# Reading a nanobody interface, mutation by mutation

The target, a Flavobacterium DNA alkylation repair protein (possibly one domain): MNFISSLEKTFKYNSNVENAVAMSKYMRNLFPFFGIKTNDRRQILKKLWKANQQEVSLNVREIALELFQKQQREFHYCAVEILIQELNRKYIKEDIQLIEKLIITNSWWDNVDFWPNIYWETIYCNSLEKRIP

The starting nanobody: QVQLQESGGGLVQPGGSLRLSCAASGSIKYVYRLGWYRQAPGKQREQVATIDVLGTTDYADSVKGRFTISRDNAKNTVYLQMNSLKPEDTAVYYCNALWFGRGNRRYDSWGQGTQVTVSS

The site is mostly helical. It combines the target's hydrophobic Leu65, Phe68, Ile92 and Leu98 with charged Arg61, Glu66, Glu94, Asp95 and Lys101. All structures and outcomes here are computed, and none has been measured.

Each trial mutates the reference, the best design so far, beginning with the starting nanobody. Residues belong to the nanobody unless marked as the target's, and numbering is sequential, with no antibody scheme.

## 1. Tyr30→Asn/Asn104→Met

Tyr30 in CDR1 rests against target Glu66, and Asn104 in CDR3 hydrogen-bonds to the backbone of target Ser57. Which way, if any, does predicted binding move?

Result: Downward, with no reliable pose. Lost ring packing or a lost hydrogen bond could be responsible.

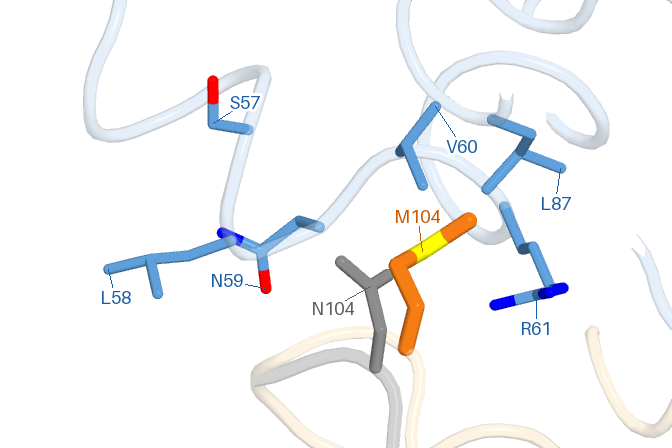
Asn104→Met overlaid on the reference pose, with the old side chain gray, the new one orange and target residues, including Ser57 and Leu58, blue. Dashes in these pictures mark polar contacts in a single prediction; some don't hold up in repeat predictions, and the text doesn't count them.

## 2. Asp52→His/Phe100→Gln

Asp52 in CDR2 grazes target Lys101, while Phe100 in CDR3 packs against target Arg61 and Ile92. On a budget that covers only predicted improvements, does this pair qualify?

Result: It doesn't; predicted binding falls and the placement is uncertain. Glutamine may be a poor substitute for the hydrophobic ring, though His52 could also contribute.

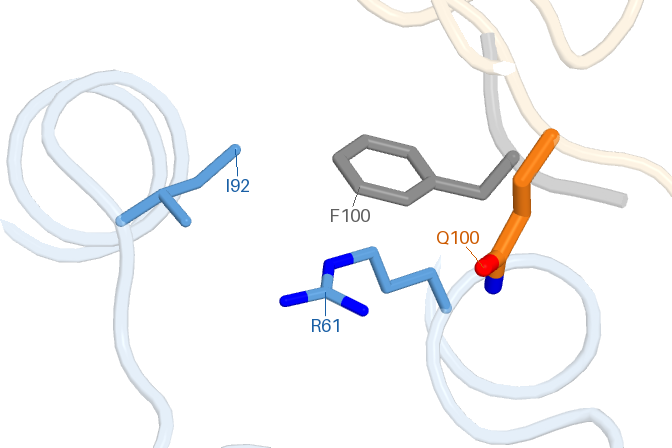
Phe100→Gln overlaid on the reference pose, with target Arg61 and Ile92.

## 3. Phe100→Tyr/Asn104→Ser

Consider adding a hydroxyl to the ring on target Arg61 and Ile92 while shortening the side chain bonded to target Ser57. Does this raise, lower or preserve predicted binding?

Result: Lowers it, leaving no dependable pose. Serine may fall short of the backbone, or the hydroxyl may fit badly.

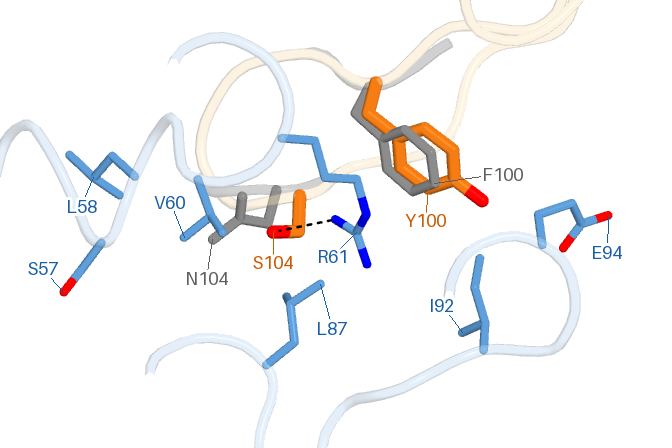
Phe100→Tyr/Asn104→Ser with target Ser57, Arg61 and Ile92.

## 4. Tyr32→Met/Asn104→Thr

Tyr32 in CDR1 contacts target Arg61, Leu65, Glu94, Asp95 and Leu98, hydrogen-bonding to Asp95. Asn104 holds target Ser57. Predict the consequence for engagement.

Result: Probably weaker engagement, with no settled pose. Methionine lacks both ring and hydroxyl, but threonine may share the blame.

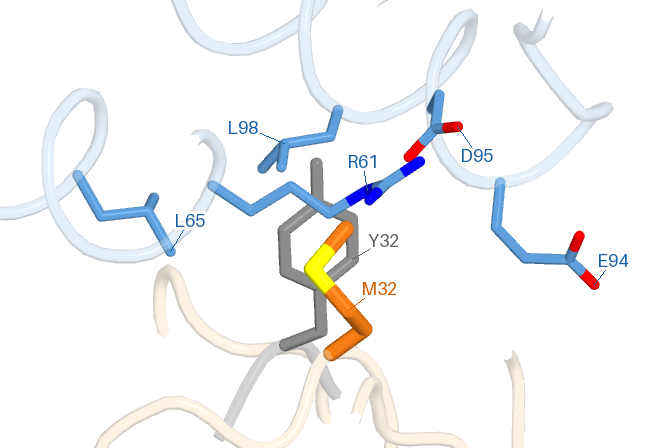
Tyr32→Met with target Arg61, Leu65, Asp95 and Leu98.

## 5. Tyr32→Arg/Leu98→Glu

Tyr32 lies between the target's helices, and the nanobody's Leu98, in CDR3, touches target Glu94. Would these two charges be expected to help or hurt?

Result: Hurt, in the prediction, and no clear pose emerges. Arg32 would approach target Arg61, and Glu98 target Glu94, so repulsion is plausible at either.

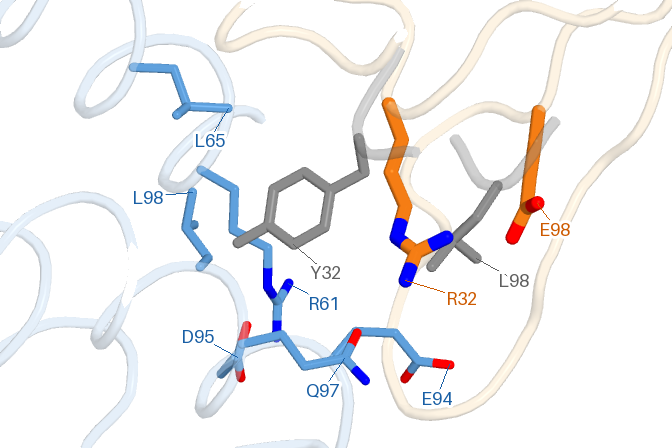
Tyr32→Arg/Leu98→Glu with target Arg61, Glu94 and Asp95.

## 6. Asn104→Val

Here only the residue bonded to target Ser57 changes. In what direction, if any, does modelled binding move?

Result: Downward, without a trustworthy pose. Valine's side chain cannot hydrogen-bond. This isolates position 104 and suggests that the amide matters, which would also fit the methionine, serine and threonine variants.

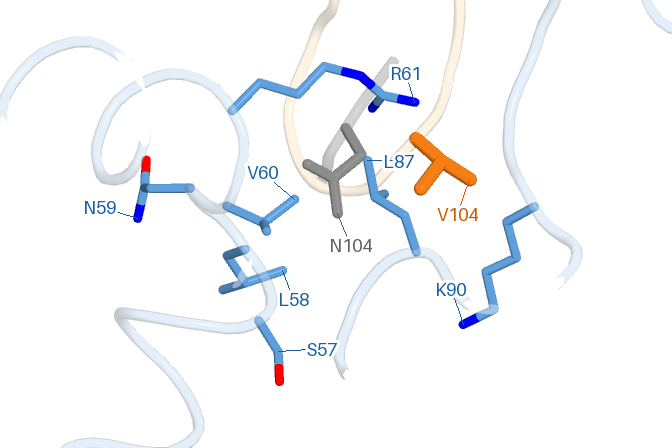
Asn104→Val with target Ser57, Leu58 and Val60.

## 7. Arg33→Asn

Arg33 in CDR1 packs against target Glu94 and forms a salt bridge with it. If only predicted gains earn a place, does this mutation qualify?

Result: It doesn't; predicted binding is about flat, so the reference stays. Asn33 makes no lasting contact, while Lys29 now touches target Gln69. The bridge seems dispensable, or the new contact compensates.

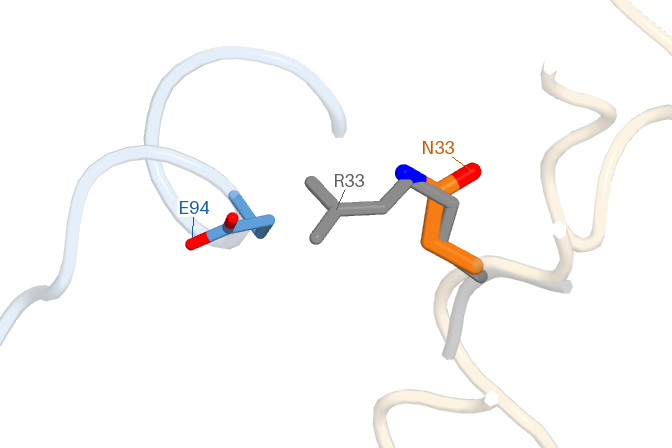
Arg33→Asn with target Glu94.

## 8. Tyr32→Met/Asn104→Glu

Consider replacing the residues bonded to target Asp95 and Ser57. Is predicted binding raised, lowered or preserved?

Result: Lowered, with no convincing pose. Neither methionine nor charged glutamate can donate a side-chain hydrogen bond, so both links may be lost.

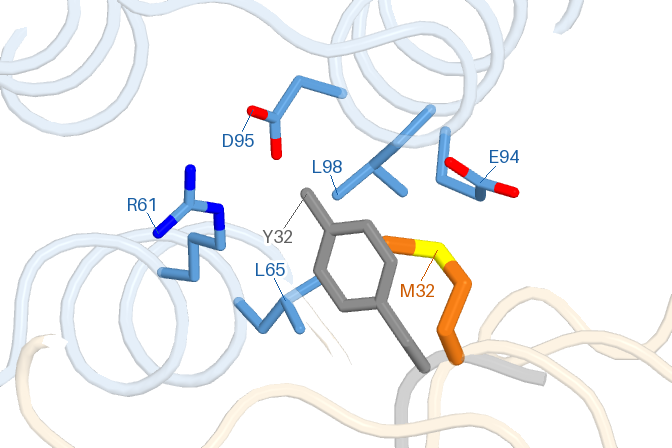
Tyr32→Met with target Leu65, Glu94 and Asp95.

## 9. Tyr32→Arg/Phe100→Ile

Both original rings pack against target Arg61. Predict what replacing them does to engagement.

Result: Probably weaker engagement, and the pose is unresolved. Flat rings may suit that arginine's long side chain, though the two losses cannot be separated.

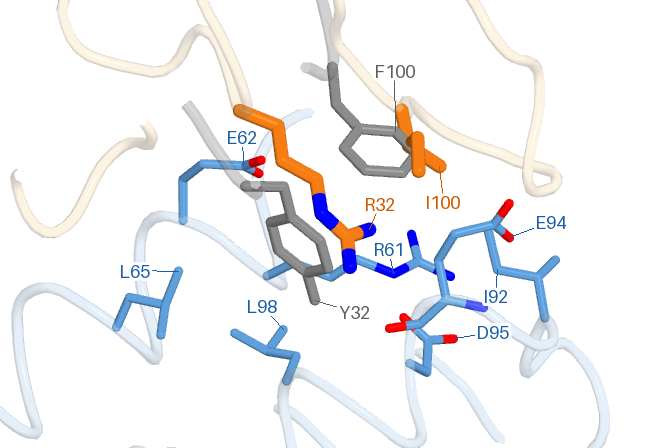
Tyr32→Arg/Phe100→Ile with target Arg61, Ile92 and Asp95.

## 10. Arg33→Lys/Arg102→His

Arg33 pairs with target Glu94, and Arg102 in CDR3 brushes target Leu58. Would these mutations help or hurt the modelled interaction?

Result: Help; this becomes the reference. Lys33 keeps the packing and salt bridge, and His102 still only brushes target Leu58. The contacts do not explain the predicted gain.

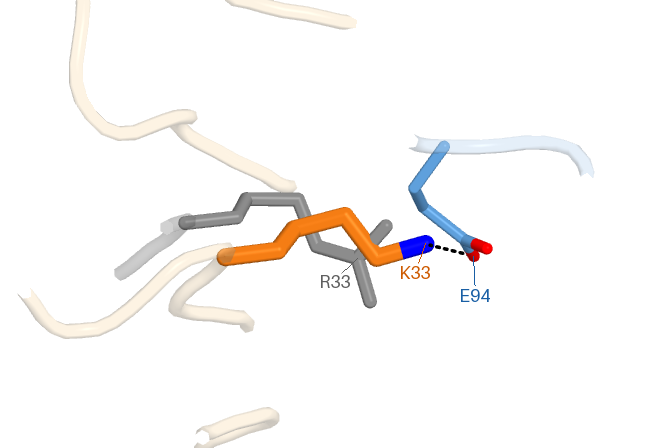
Arg33→Lys with target Glu94.

## 11. Arg106→Gln

Arg106 in CDR3 makes glancing contact with target Ile92. Where, if anywhere, does predicted binding go?

Result: It stays about put, and the mutation is dropped. Gln106 is equally peripheral, suggesting that this charge matters little. Asp52 gains a salt bridge to target Lys101 without evident benefit.

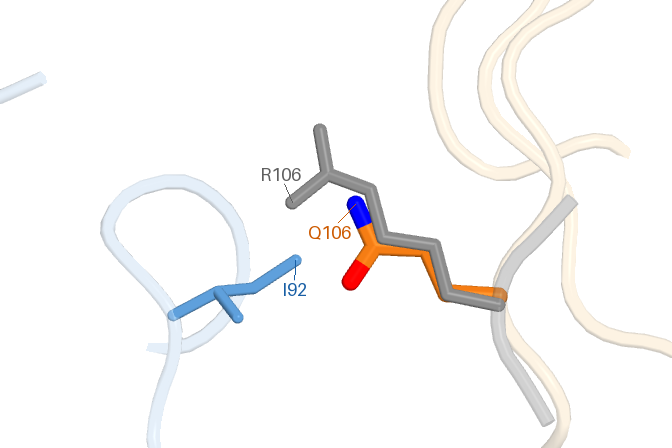
Arg106→Gln with target Ile92.

## 12. Asp52→Leu

In the reference, Asp52 has no consistent target contact. Does leucine qualify for a budget reserved for predicted improvements?

Result: It qualifies; predicted binding rises, making this the reference. Leu52 packs against target Glu94 and Gln97. It probably covers their nonpolar stretches while removing a negative charge near the glutamate.

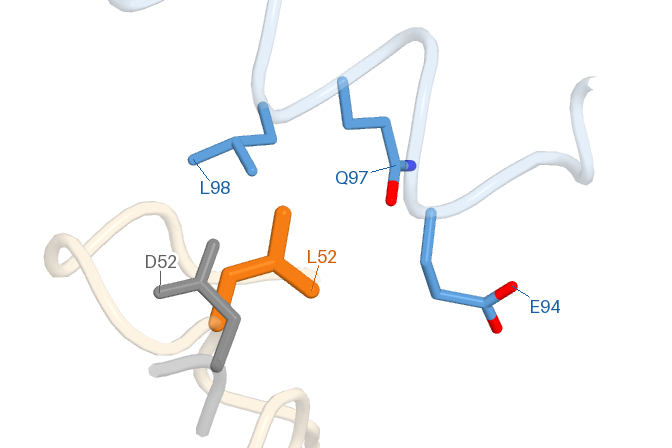
Asp52→Leu with target Glu94, Gln97 and Leu98.

## 13. Tyr30→Leu/Lys33→Arg

Tyr30 now lies against target Leu65 and Gln69, and Lys33 bridges to target Glu94. Does this pair raise, lower or preserve predicted binding?

Result: Roughly preserves it, and the reference stands. Leu30 keeps target Leu65 but loses Gln69, while Arg33 retains the bridge. Both positions appear to allow some latitude.

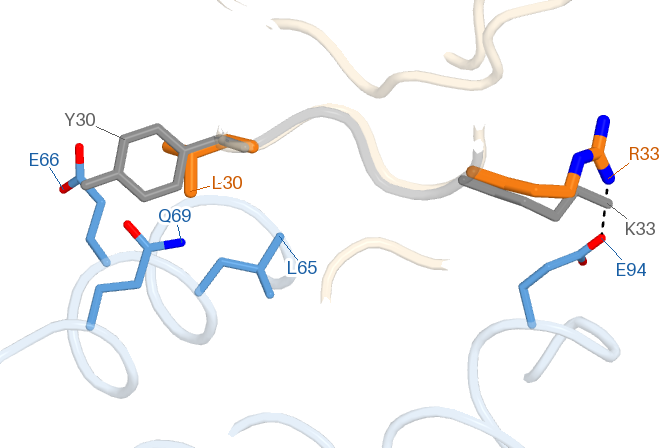
Tyr30→Leu/Lys33→Arg with target Leu65, Gln69 and Glu94.

## 14. Tyr30→Trp/Leu52→Arg

Tyr30 meets target Leu65 and Gln69, and Leu52 meets target Glu94 and Gln97. Predict how these larger side chains affect engagement.

Result: Probably much weaker engagement, with no credible pose. Tryptophan may crowd the helix, or arginine may spoil the leucine's packing.

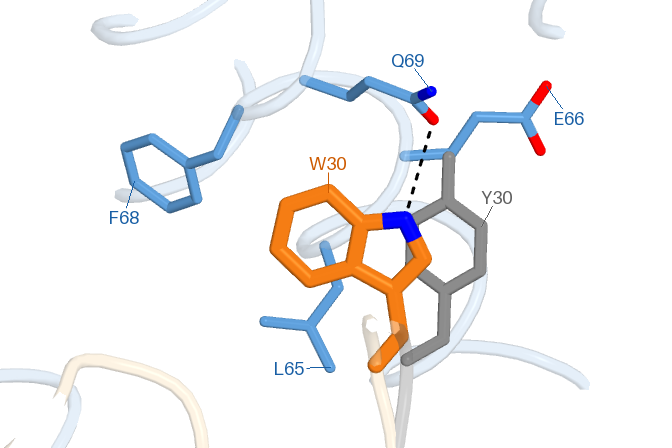
Tyr30→Trp with target Leu65, Glu66 and Gln69.

## 15. Leu54→Val/Phe100→Tyr

Leu54 in CDR2 nestles against target Phe68, Leu98 and Leu102, and Phe100 against target Arg61 and Ile92. Are these conservative mutations expected to help or hurt?

Result: Hurt, by a large predicted margin. Val54 keeps target Leu98 and picks up Lys101 but loses Phe68 and Leu102, suggesting it is too short. Tyr100 keeps the ring's partners, yet its hydroxyl may also carry a cost.

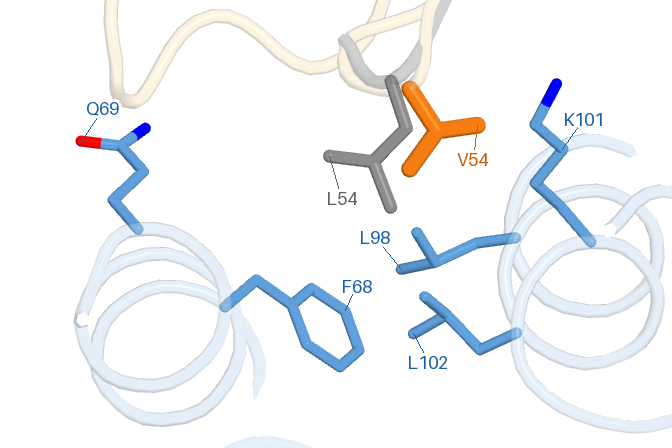
Leu54→Val with target Phe68, Leu98, Lys101 and Leu102.

## 16. Leu54→Trp/Thr56→Gln

Leu54 occupies that same hydrophobic patch, while nearby Thr56 skims target Lys101. In what direction, if any, does predicted binding move?

Result: Sharply downward, with no reliable placement. Tryptophan may overfill a patch that valine underfills, although Gln56 is untested alone.

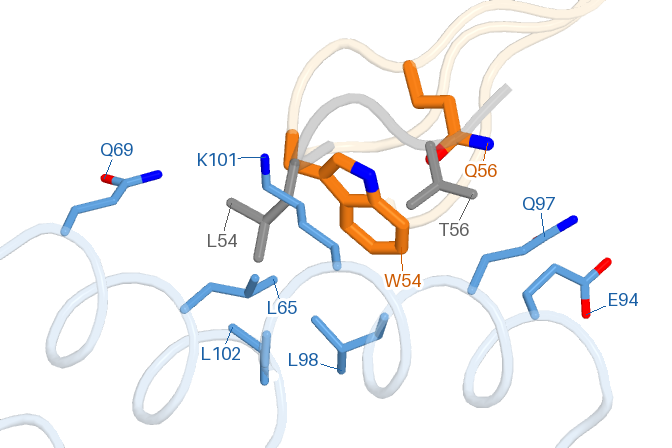
Leu54→Trp/Thr56→Gln with target Leu98, Lys101 and Leu102.

## 17. Tyr32→Arg/Gly101→Glu

Tyr32 packs between the target's helices and bonds to its Asp95. Gly101 in CDR3 lightly touches target Glu62. With funds only for predicted gains, does this pair qualify?

Result: It doesn't; predicted binding drops steeply and the pose is uncertain. Beyond the lost tyrosine, glutamate could repel target Glu62 or restrict the loop.

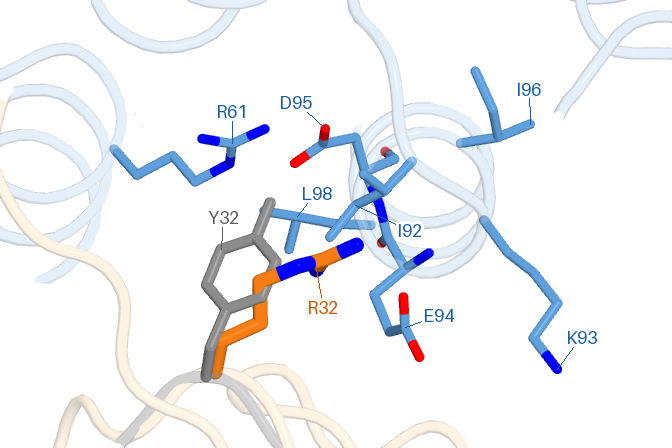
Tyr32→Arg overlaid on the reference pose, with target Arg61, Glu94 and Asp95.

## 18. Leu34→Met/Trp99→Thr

Neither Leu34 in CDR1 nor Trp99 in CDR3 keeps contact with the target. Does mutating them raise, lower or preserve predicted binding?

Result: Raises it, giving a new reference. Neither new residue makes steady contact, but Lys29 trades target Gln69 for a salt bridge to Glu66, and Tyr30 gains target Glu62. Either mutation may be repositioning CDR1 indirectly.

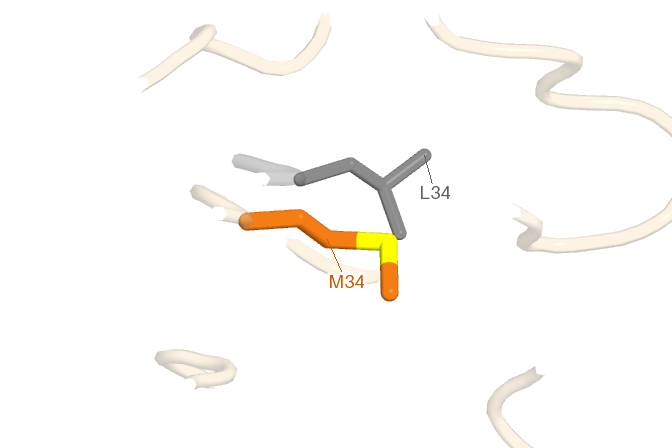
Leu34→Met, with no target residue near enough to draw.

## The best design

The best design carries Arg33→Lys/Leu34→Met/Asp52→Leu/Trp99→Thr/Arg102→His: QVQLQESGGGLVQPGGSLRLSCAASGSIKYVYKMGWYRQAPGKQREQVATILVLGTTDYADSVKGRFTISRDNAKNTVYLQMNSLKPEDTAVYYCNALTFGHGNRRYDSWGQGTQVTVSS

Its predicted binding is far better than the starting nanobody's, with moderate confidence in the modelled interface.

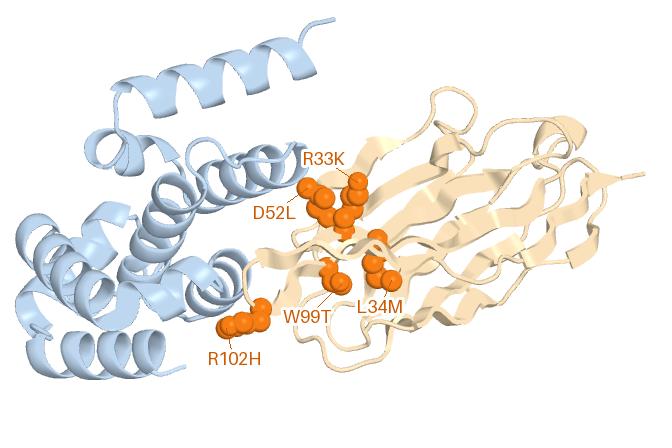
The final complex, with the target pale blue, the nanobody pale orange and mutated side chains as orange spheres.

## What this target wants

The predictions favor asparagine at 104, hydrogen-bonding to the backbone of target Ser57 and Val60, while the backbones of Gly103 and Asn104 bond to target Leu58. They also favor leucine at 52, against target Glu94 and Gln97. Single mutations support both choices.

Paired mutations suggest keeping Tyr32 for its broad packing and bond to target Asp95, Phe100 on target Arg61 and Ile92, and a leucine-sized residue at 54 for the patch around target Phe68, Leu98 and Leu102. Lys29 and Lys33 complement target Glu66 and Glu94, although position 33 appears forgiving, as does 106. Position 30 seems to accept tyrosine or leucine.

The predictions argue against replacing Asn104 and, less directly, against losing the rings at 32 and 100, resizing Leu54, or placing glutamate near target Glu62 or Glu94. They also suggest that residues outside the interface, such as 34 and 99, deserve attention.